# Editing an antibody Fv against an Alcaligenes DUF7832 domain-containing protein

The target, a DUF7832 domain-containing protein from Alcaligenes: MKTHTDPVKYDAVDWHVGGDYPSDLGPQGGRTHIGMYLAWLVEKGLLANAFMDRYPNEVRQCRDHMIKGSQLLQECCDDVLVSEDMSEQGKAFSDFYYDELYLDDYVDTLDDEVLPSIYHVPDDWDSYETLRPVLEQRYQHWRQEQGLDD

The starting Fv, with heavy (HC) and light (LC) chains each numbered sequentially: VH: EVQLVQSGAEVKKPGESLKISCKGSGYTSRNDIIGWVRQMPGKGLEWMGDILIFFNNITYSEKFKVQVTISADKSISTAYLQWSSLKASDTAMYYCARIDKQLWEGGAQVLAYWGQGTLVTVSS VL: DIVMTQTPLSLSVTPGQPASISCRSSQSLLYDGTINMLHWYLQKPGQSPQLLIYKASNRASGVPDRFSGSGSGTDFTLKISRVEAEDVGVYYCSQSLTVPPTFGQGTKVEIK

In silico complex, binder last:
């Protein structure tokens, strides 16, 4: 387990797109769940200053819903969700939330029995807006718990 | 500490089925990538395949693709390796191993933490 | 598949003396031109394999500094500066550049 100072990879498209990954999807299907989380980080202001300084137009476009989080992931993050692109608070929350709870929340919110797989969740802003309140509630609860420990 | 605990040794006859297990301990083991490796008696290591447990995403070695089934139950952080009809040539030690996602740079996986192994003996 | 060839296949070493194991791949193991996707494992007698060296030269956690890895591209070396009794076992190199990941034949290290 890495320390707080070491980079952490939370997810990567390459982890998904091999094996029996659905043959009807290109790599985009592996970007959807990661991209929605990244879009939420954009909207909460949880990205590293260095990342925002390097990609100011793309971050703004994602915040304004002009490009999807999956596009930001592909164009600016090399298809990897990594702690170096997050603020200190973004990293702290993601260390708590991403591996432990996010994927369950994503499935519970967006999976549908008619989909061939979880990778087939539509990559659209309507799906994101269904997921966003769940992320917000998790974040606010976590912040309350952290404030009590300061 | 991450620990992988495999099911016990098996003695079987040709034609019988078998399912062996690899259980991860710890809260986050549901999102692990677990690989399976065969070691025939007196021989080296052969990768058989792996599974991304949460997504049930399986990659097989072409050699083993039609010989075994890899599966998982994420609710108990357990991966499985299964034969529908064992052969004497399946006699081997079978290891599971957790892939270290932090060392992954594309391509293939680094098997960082290994289970204790399950000896499968298939005798005619 | 990428073929991994180890030499020697067997090695007898006096305690306290150095040992060196060579691993050659059938094609370059450089990822993105910079990272050698070559790893070393030790399987001690009666035990599971354990990761020893990753990405050619990095020691895994808890591995003593008498172990070192070097090399690039297609030619790699594992060195043990002073072999101890607990170092006996079979050493495997492995590549993780392409699926399927593959292993060398193994090098058995024994104490004379």
């Amino acid at each position: 387990m890495k320390t707080h100072t070491d980079p952490v990879k939370y997810d990567a498209v390459d982890w998904h797109v091999g094996g029996d990954y659905p043959s009807d999807l290109g790599p985009q299907g592996g970007r959807t769940h990661i991209g929605m989380y990244l879009a939420w980080l954009v909207e909460k202001g949880l990205l590293a200053n260095a990342f925002m300084d390097r990609y100011p137009n793309e971050v703004r476009q994602c915040r304004d819903h002009m490009i999807k989080g999956s596009q930001l992931l592909q164009e600016c993050c090399d298809d990897v969700l990594v702690s170096e692109d997050m603020s200190e608070q973004g990293k702290a929350f993601s260390d708590f939330y991403y591996d432990e709870l996010y994927l369950d929340d994503y499935v519970d919110t967006l999976d549908d029995e008619v989909l061939p797989s979880i990778y087939h969740v539509p990559d659209d802003w309507d799906s994101y807006e269904t997921l966003r309140p769940v992320l917000e509630q998790r974040y606010q609860h976590w912040r309350q718990e952290q404030g009590l420990d300061d | 500490e991450v620990q992988l605990v495999q099911s016990g040794a098996e003695v079987k006859k040709p034609g019988e089925s078998l399912k062996i297990s690899c259980k991860g301990s710890g809260y986050t083991s549901r999102n692990d990538i677990i690989g399976w490796v065969r070691q025939m008696p007196g021989k080296g290591l052969e990768w058989m395949g792996d599974i991304l447990i949460f997504f049930n995403n399986i990659t097989y070695s072409e050699k083993f693709k039609v010989q075994v089934t890899i599966s998982a139950d994420k609710s108990i952080s357990t991966a499985y390796l299964q034969w529908s009809s064992l052969k004497a040539s399946d006699t081997a030690m079978y290891y599971c191993a957790r892939i270290d996602k932090q060392l992954w740079e594309g391509g293939a996986q680094v098997l960082a933490y290994w289970g204790q192994g399950t000896l499968v003996t298939v005798s005619s | 598949d990428i073929v991994m060839t180890q030499t020697p296949l067997s090695l007898s070493v006096t305690p306290g003396q150095p040992a060196s194991i060579s691993c050659r791949s059938s094609q370059s193991l450089l990822y993105d031109g910079t990272i050698n996707m070559l790893h070393w494992y030790l399987q001690k007698p009666g035990q599971s394999p354990q990761l020893l060296i990753y990405k050619a030269s990095n020691r895994a956690s808890g591995v003593p500094d008498r172990f070192s890895g070097s090399g690039s591209g297609t030619d790699f070396t594992l060195k043990i500066s002073r072999v101890e009794a607990e170092d006996v076992g079979v050493y495997y190199c492995s590549q993780s550049l392409t699926v399927p990941p593959t292993f060398g034949q193994g090098t058995k290290v024994e104490i004379k």

All structures and changes in binding are computational predictions, unconfirmed by measurement.

## Trial 1

The first edits are HC p.Leu52Ile/p.Glu105Ser. HC Leu52 rests against target His16, and HC Glu105 forms a salt bridge with target Lys9. Together they are predicted to render the binder far less potent, so the starting design remains the incumbent. The variant cannot be placed reliably on the target, leaving the cause unresolved.

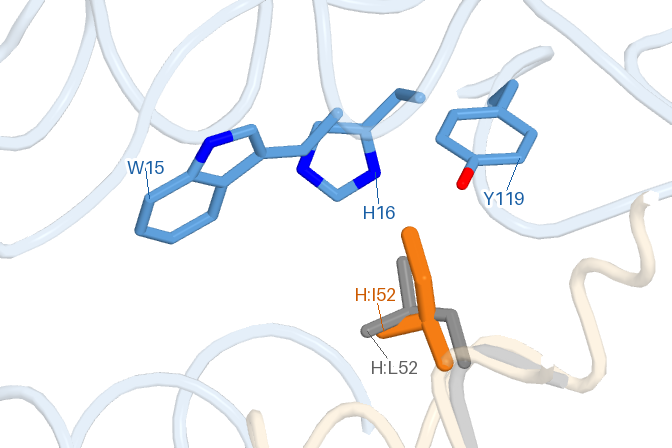
HC p.Leu52Ile beside target Trp15, His16 and Tyr119, with the old side chain gray, the new one orange and target residues blue. Here and below, any dashes link polar atoms that lie close in one sampled model; the text follows the consensus of the predictions, so the two can differ.

## Trial 2

HC p.Ile58Tyr/p.Trp104Ile alters two residues that hydrogen-bond through their backbones, HC Ile58 to target Asp20 and HC Trp104 to target Lys9. The latter also lies against target Trp15. The variant's predicted grip is far looser than before. Yet the isoleucine keeps both partners, and the tyrosine bonds to and touches target Asp20, so the contacts do not explain the loss.

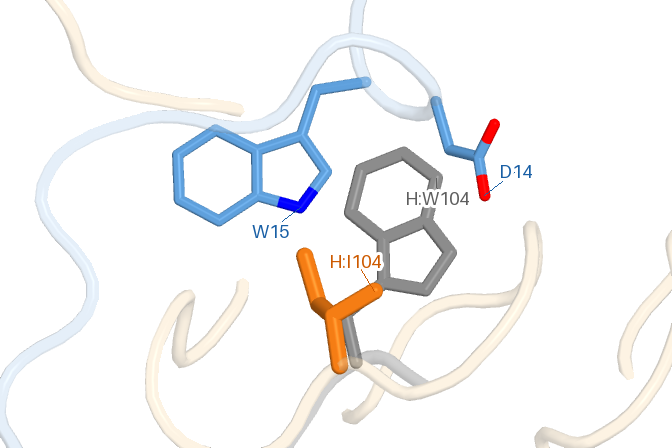
HC p.Trp104Ile beside target Asp14 and Trp15.

## Trial 3

Next comes HC p.Phe55Met/p.Asn57Met. HC Phe55 nestles among target His16, His33, Leu103, Ile118 and Tyr119, while HC Asn57 hydrogen-bonds to the target backbone at His16 and Asp20. The variant is predicted to engage far less strongly than the incumbent. No dependable bound structure emerges. Methionine offers neither a flat ring nor an amide, and either loss could matter.

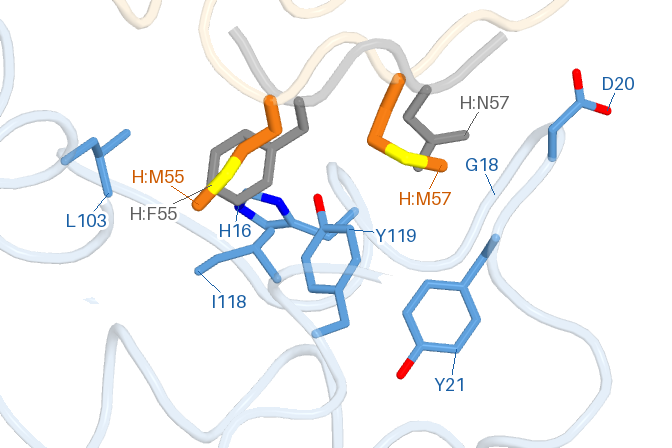
HC p.Phe55Met/p.Asn57Met among target His16, Asp20, Leu103, Ile118 and Tyr119.

## Trial 4

HC p.Phe55Gln/p.Lys101Trp replaces the same phenylalanine together with HC Lys101, which leans on target Trp15. The pair renders the binder far less potent in prediction. Its binding position is uncertain. A polar glutamine may suit the largely nonpolar pocket poorly, or the bulky tryptophan may crowd target Trp15.

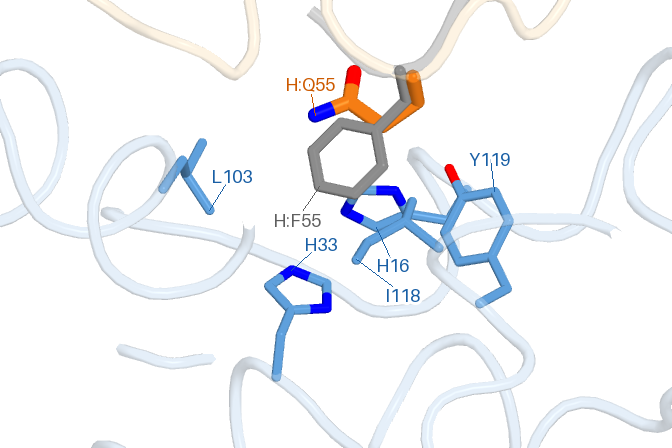
HC p.Phe55Gln, laid onto the earlier design's pose, among target His16, His33, Leu103, Ile118 and Tyr119.

## Trial 5

HC p.Asn57Asp/p.Gln102His changes two amides that bond to the target backbone, HC Asn57 at His16 and Asp20, and HC Gln102 at Lys9, which it also lies against. The modelled grip is far looser than before. Those bonds disappear: the aspartate bonds to target Tyr119, and the histidine touches target Val8. Aspartate cannot donate a hydrogen bond as asparagine does, which may contribute.

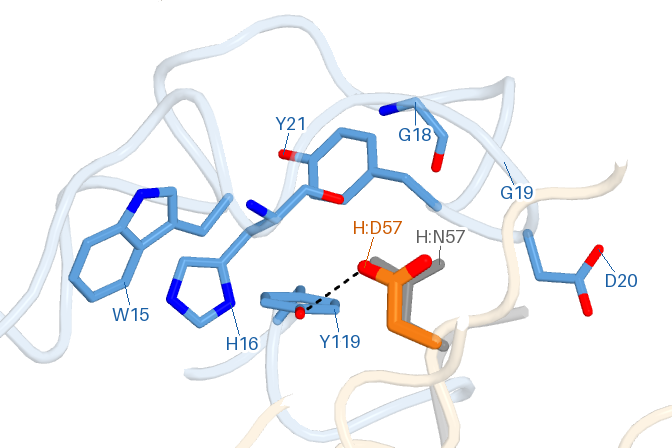
HC p.Asn57Asp near target His16, Gly18, Asp20 and Tyr119.

## Trial 6

HC p.Gln102Asn shortens the amide side chain that bonds to and rests on target Lys9. The variant is expected to engage about as strongly as the incumbent, which stays. Asparagine keeps the bond to the target backbone but gives up the packing, suggesting that this packing contributes little.

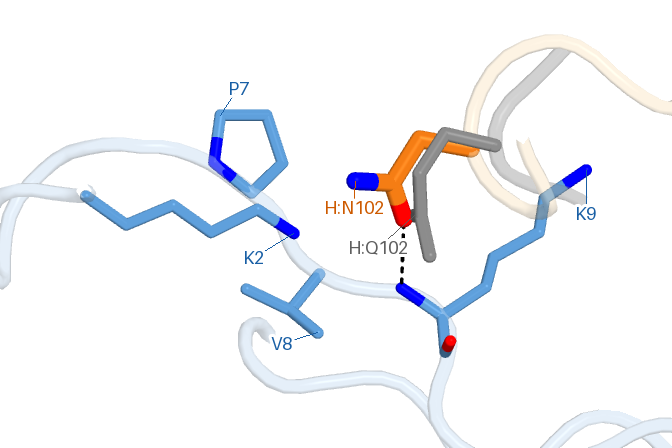
HC p.Gln102Asn beside target Pro7, Val8 and Lys9.

## Trial 7

HC p.Thr28Glu puts an acid in place of a threonine that only grazes target Glu100. It is predicted to render the binder neither more nor less potent, and is not kept. The new residue's backbone hydrogen-bonds to target Glu100, but repulsion between the neighboring carboxylates may cancel any benefit.

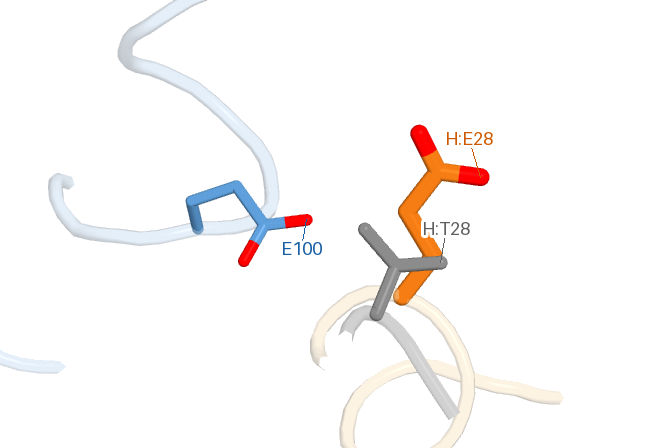
HC p.Thr28Glu beside target Glu100.

## Trial 8

HC p.Gly107Tyr adds a large ring where glycine makes no lasting contact with the target. The computed grip is no tighter or looser than before, and the incumbent stands. Tyrosine reaches target Asp14 and Val17, so added contact does not guarantee a gain. Shielding the aspartate from water may offset the packing.

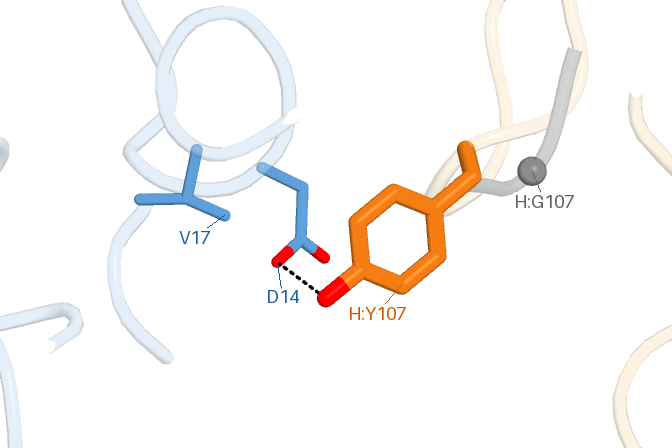
HC p.Gly107Tyr beside target Asp14 and Val17.

## Trial 9

HC p.Phe55His/p.Gln102Lys changes the ring in the pocket around target Ile118 and the amide bonded to target Lys9. The variant is predicted to engage far less strongly than the incumbent. It settles into no trustworthy position. Histidine may be too small and polar for the pocket, or the new lysine may be repelled by target Lys9.

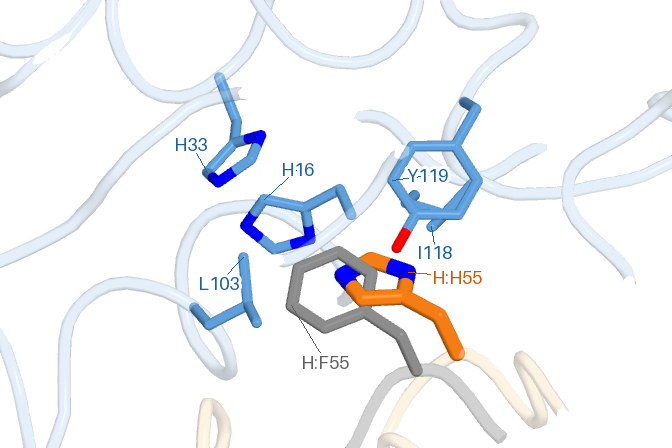
HC p.Phe55His among target His16, His33, Leu103, Ile118 and Tyr119.

## Trial 10

HC p.Phe54Met/p.Phe55Trp edits adjacent rings. HC Phe54 covers target Leu103, Asp104 and Val107, beside the pocket holding HC Phe55. The edits render the modelled binder far less potent. Methionine loses target Val107, while tryptophan trades target Leu103 for Tyr106. Both remain hydrophobic, so shape probably matters here, although neither edit is tested alone.

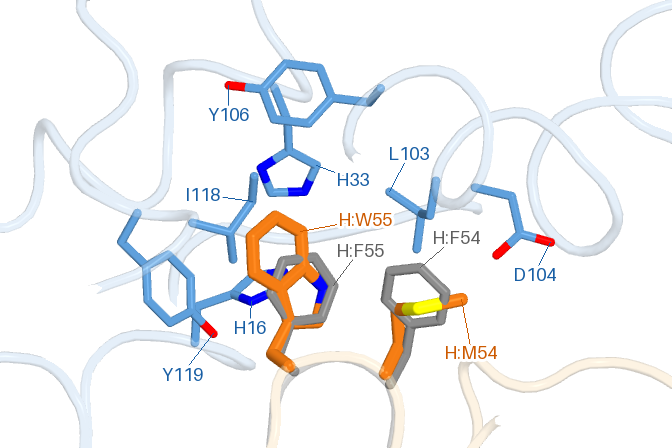
HC p.Phe54Met/p.Phe55Trp among target His16, Leu103, Asp104, Tyr106 and Tyr119.

## Trial 11

HC p.Glu105Asp shortens the acid paired with target Lys9. The variant's predicted grip is about the same as before, and the incumbent is retained. Aspartate preserves the salt bridge, which suggests that this pairing tolerates either length.

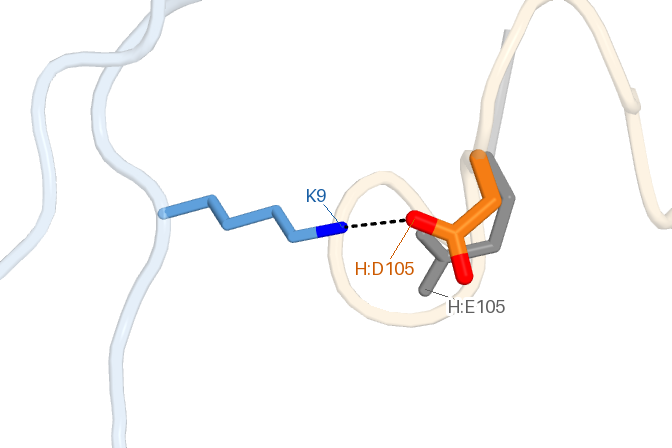
HC p.Glu105Asp beside target Lys9.

## Trial 12

HC p.Asn31Ser trims a residue that hydrogen-bonds to target Asp99 and touches target Leu103. The variant is computed to engage less strongly than the incumbent. Serine still bonds to target Asp99, as HC Ser29 now does too, but it no longer reaches Leu103. The smaller side chain probably offers too little packing surface.

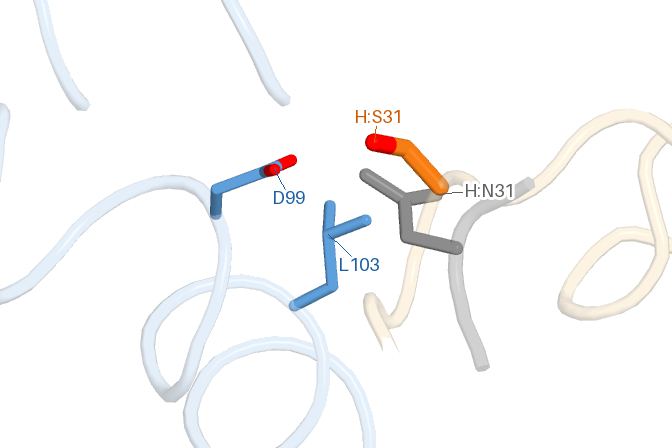
HC p.Asn31Ser beside target Asp99 and Leu103.

## Trial 13

HC p.Ile33Phe/p.Gly107Thr enlarges two residues that have no persistent target contact. The edits are predicted to render the binder more potent, and the variant becomes the incumbent. Phenylalanine meets target Trp15, and threonine meets target Asp14. HC Lys101 also gains a salt bridge to target Asp99, and HC Asn57 a bond to the backbone of target Gly18. Aromatic packing is a plausible contributor, but the effects of the two edits cannot be separated.

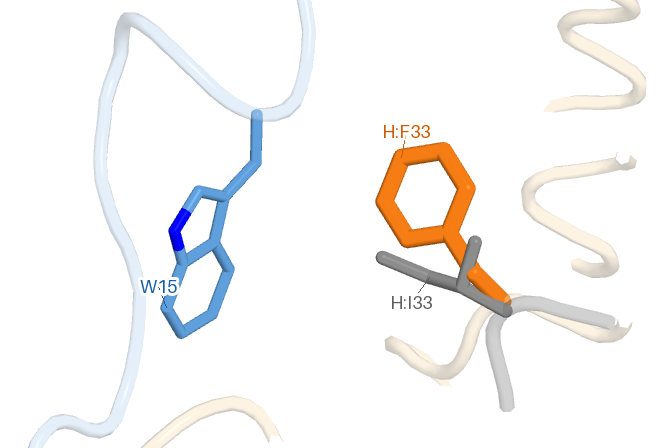
HC p.Ile33Phe beside target Trp15.

## Trial 14

HC p.Lys101Leu replaces the lysine that lies on target Trp15 and now pairs with target Asp99. The predicted grip is tighter than before, and the edit is carried forward. Leucine gives up the salt bridge but stays on target Trp15, and HC Asn31 shifts its packing there from target Leu103. HC Gln102 and Thr107 lose touch with target Val8 and Asp14, respectively. A compact nonpolar group probably suits the indole ring better than a charge that is costly to withdraw from water.

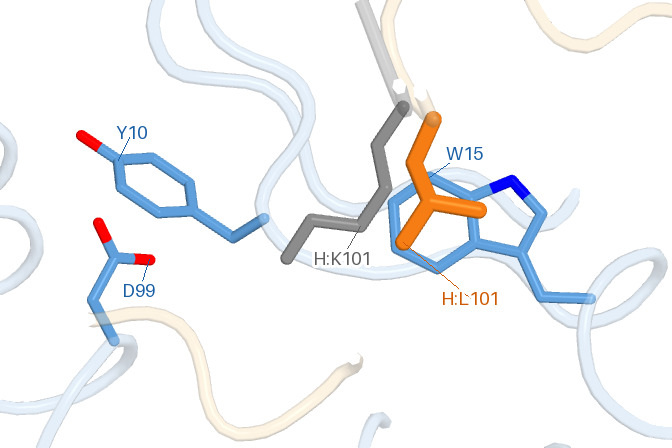
HC p.Lys101Leu among target Tyr10, Trp15 and Asp99.

## Trial 15

HC p.Leu52Thr/p.Trp104Tyr changes the leucine on target His16 and the tryptophan on target Trp15. The variant is predicted to engage far less strongly than the incumbent. Threonine leaves target His16 and merely brushes Trp15, while tyrosine retains only the backbone bond to target Lys9. Reduced cover over these adjacent target rings is the likely cause.

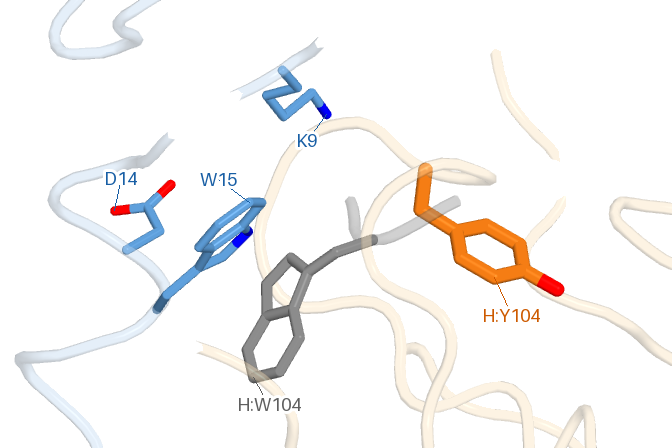
HC p.Trp104Tyr near target Lys9, Asp14 and Trp15.

## Trial 16

HC p.Trp104Met/p.Gln109Lys replaces that same tryptophan and a glutamine with no regular target partner. The modelled grip is tighter than before, making this variant the incumbent. Methionine keeps the backbone bond to target Lys9 and the packing against Trp15, while the lysine finds no stable partner. HC Thr59 bonds to the backbone of target Gly19, HC Thr107 returns to target Asp14, and HC Glu105 loses its salt bridge. Flexible methionine may fit the indole better, or lysine may complement the acidic target from a distance.

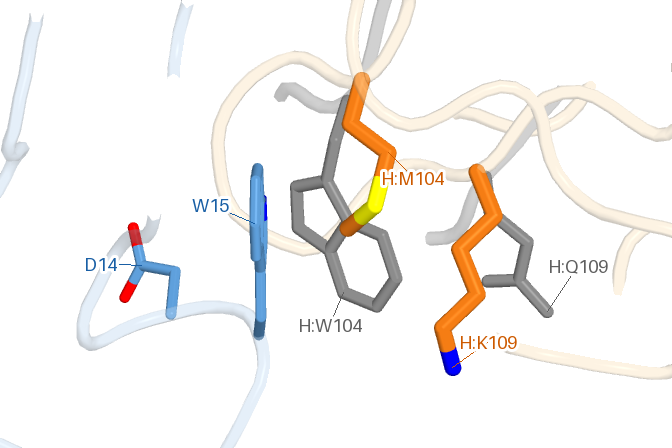
HC p.Trp104Met/p.Gln109Lys with target Asp14 and Trp15.

## Trial 17

HC p.Glu105Gln neutralizes an acid that no longer contacts the target consistently. The variant is expected to engage about as strongly as the incumbent, which stays. Glutamine is likewise unpartnered, and HC Thr59 loses its bond to target Gly19. The charge appears dispensable in this setting.

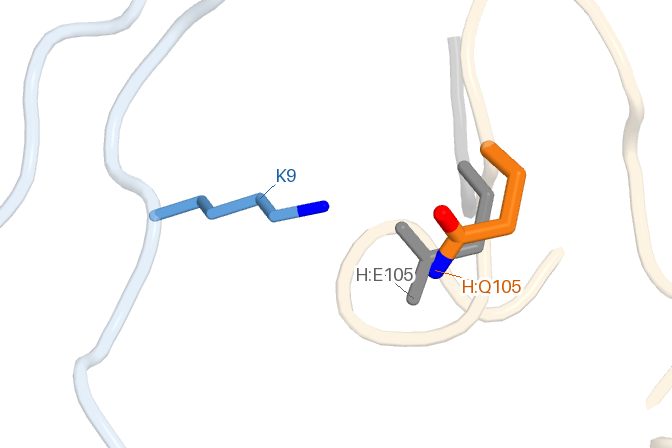
HC p.Glu105Gln with target Lys9.

## The resulting design

The best design is the variant from trial 16: VH: EVQLVQSGAEVKKPGESLKISCKGSGYTSRNDFIGWVRQMPGKGLEWMGDILIFFNNITYSEKFKVQVTISADKSISTAYLQWSSLKASDTAMYYCARIDLQLMEGTAKVLAYWGQGTLVTVSS VL: DIVMTQTPLSLSVTPGQPASISCRSSQSLLYDGTINMLHWYLQKPGQSPQLLIYKASNRASGVPDRFSGSGSGTDFTLKISRVEAEDVGVYYCSQSLTVPPTFGQGTKVEIK

It carries HC p.Ile33Phe/p.Lys101Leu/p.Trp104Met/p.Gly107Thr/p.Gln109Lys with an unchanged LC. It is predicted to bind far better than the start, through a confidently modelled interface made by the HC.

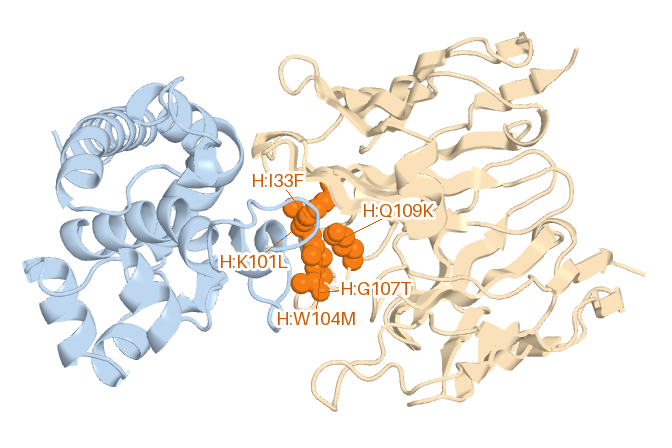
The whole final complex, with the target pale blue, the binder pale orange and side chains that differ from the start as orange spheres.

## What this target wants

The predictions favor nonpolar cover around target Trp15, supplied by HC Phe33, Leu101 and Met104, with HC Leu52 on neighboring target His16. Of these, only Leu101 is tested alone, and it is preferred even to a salt-bridging lysine. They also favor phenylalanine at HC 54, over target Leu103 and Val107, and at HC 55, in the pocket lined by target His16, His33, Leu103, Ile118 and Tyr119.

Among the polar positions, amides appear to suit HC 57 and 102, which bond to the target backbone. Asparagine is preferred to serine at HC 31, where it finally reaches target Tyr10, Asp11 and Trp15. The salt bridge from HC Arg30 to target Asp104 and the backbone pairing of HC Ile58 with target Asp20 persist from the start. HC 28, 105 and 107 tolerate the changes tried singly.

The predictions argue against replacing HC Phe55 or Leu52, or removing the amides at HC 57 and 102. Every such variant fares far worse, although each carries two edits, so the individual costs remain uncertain.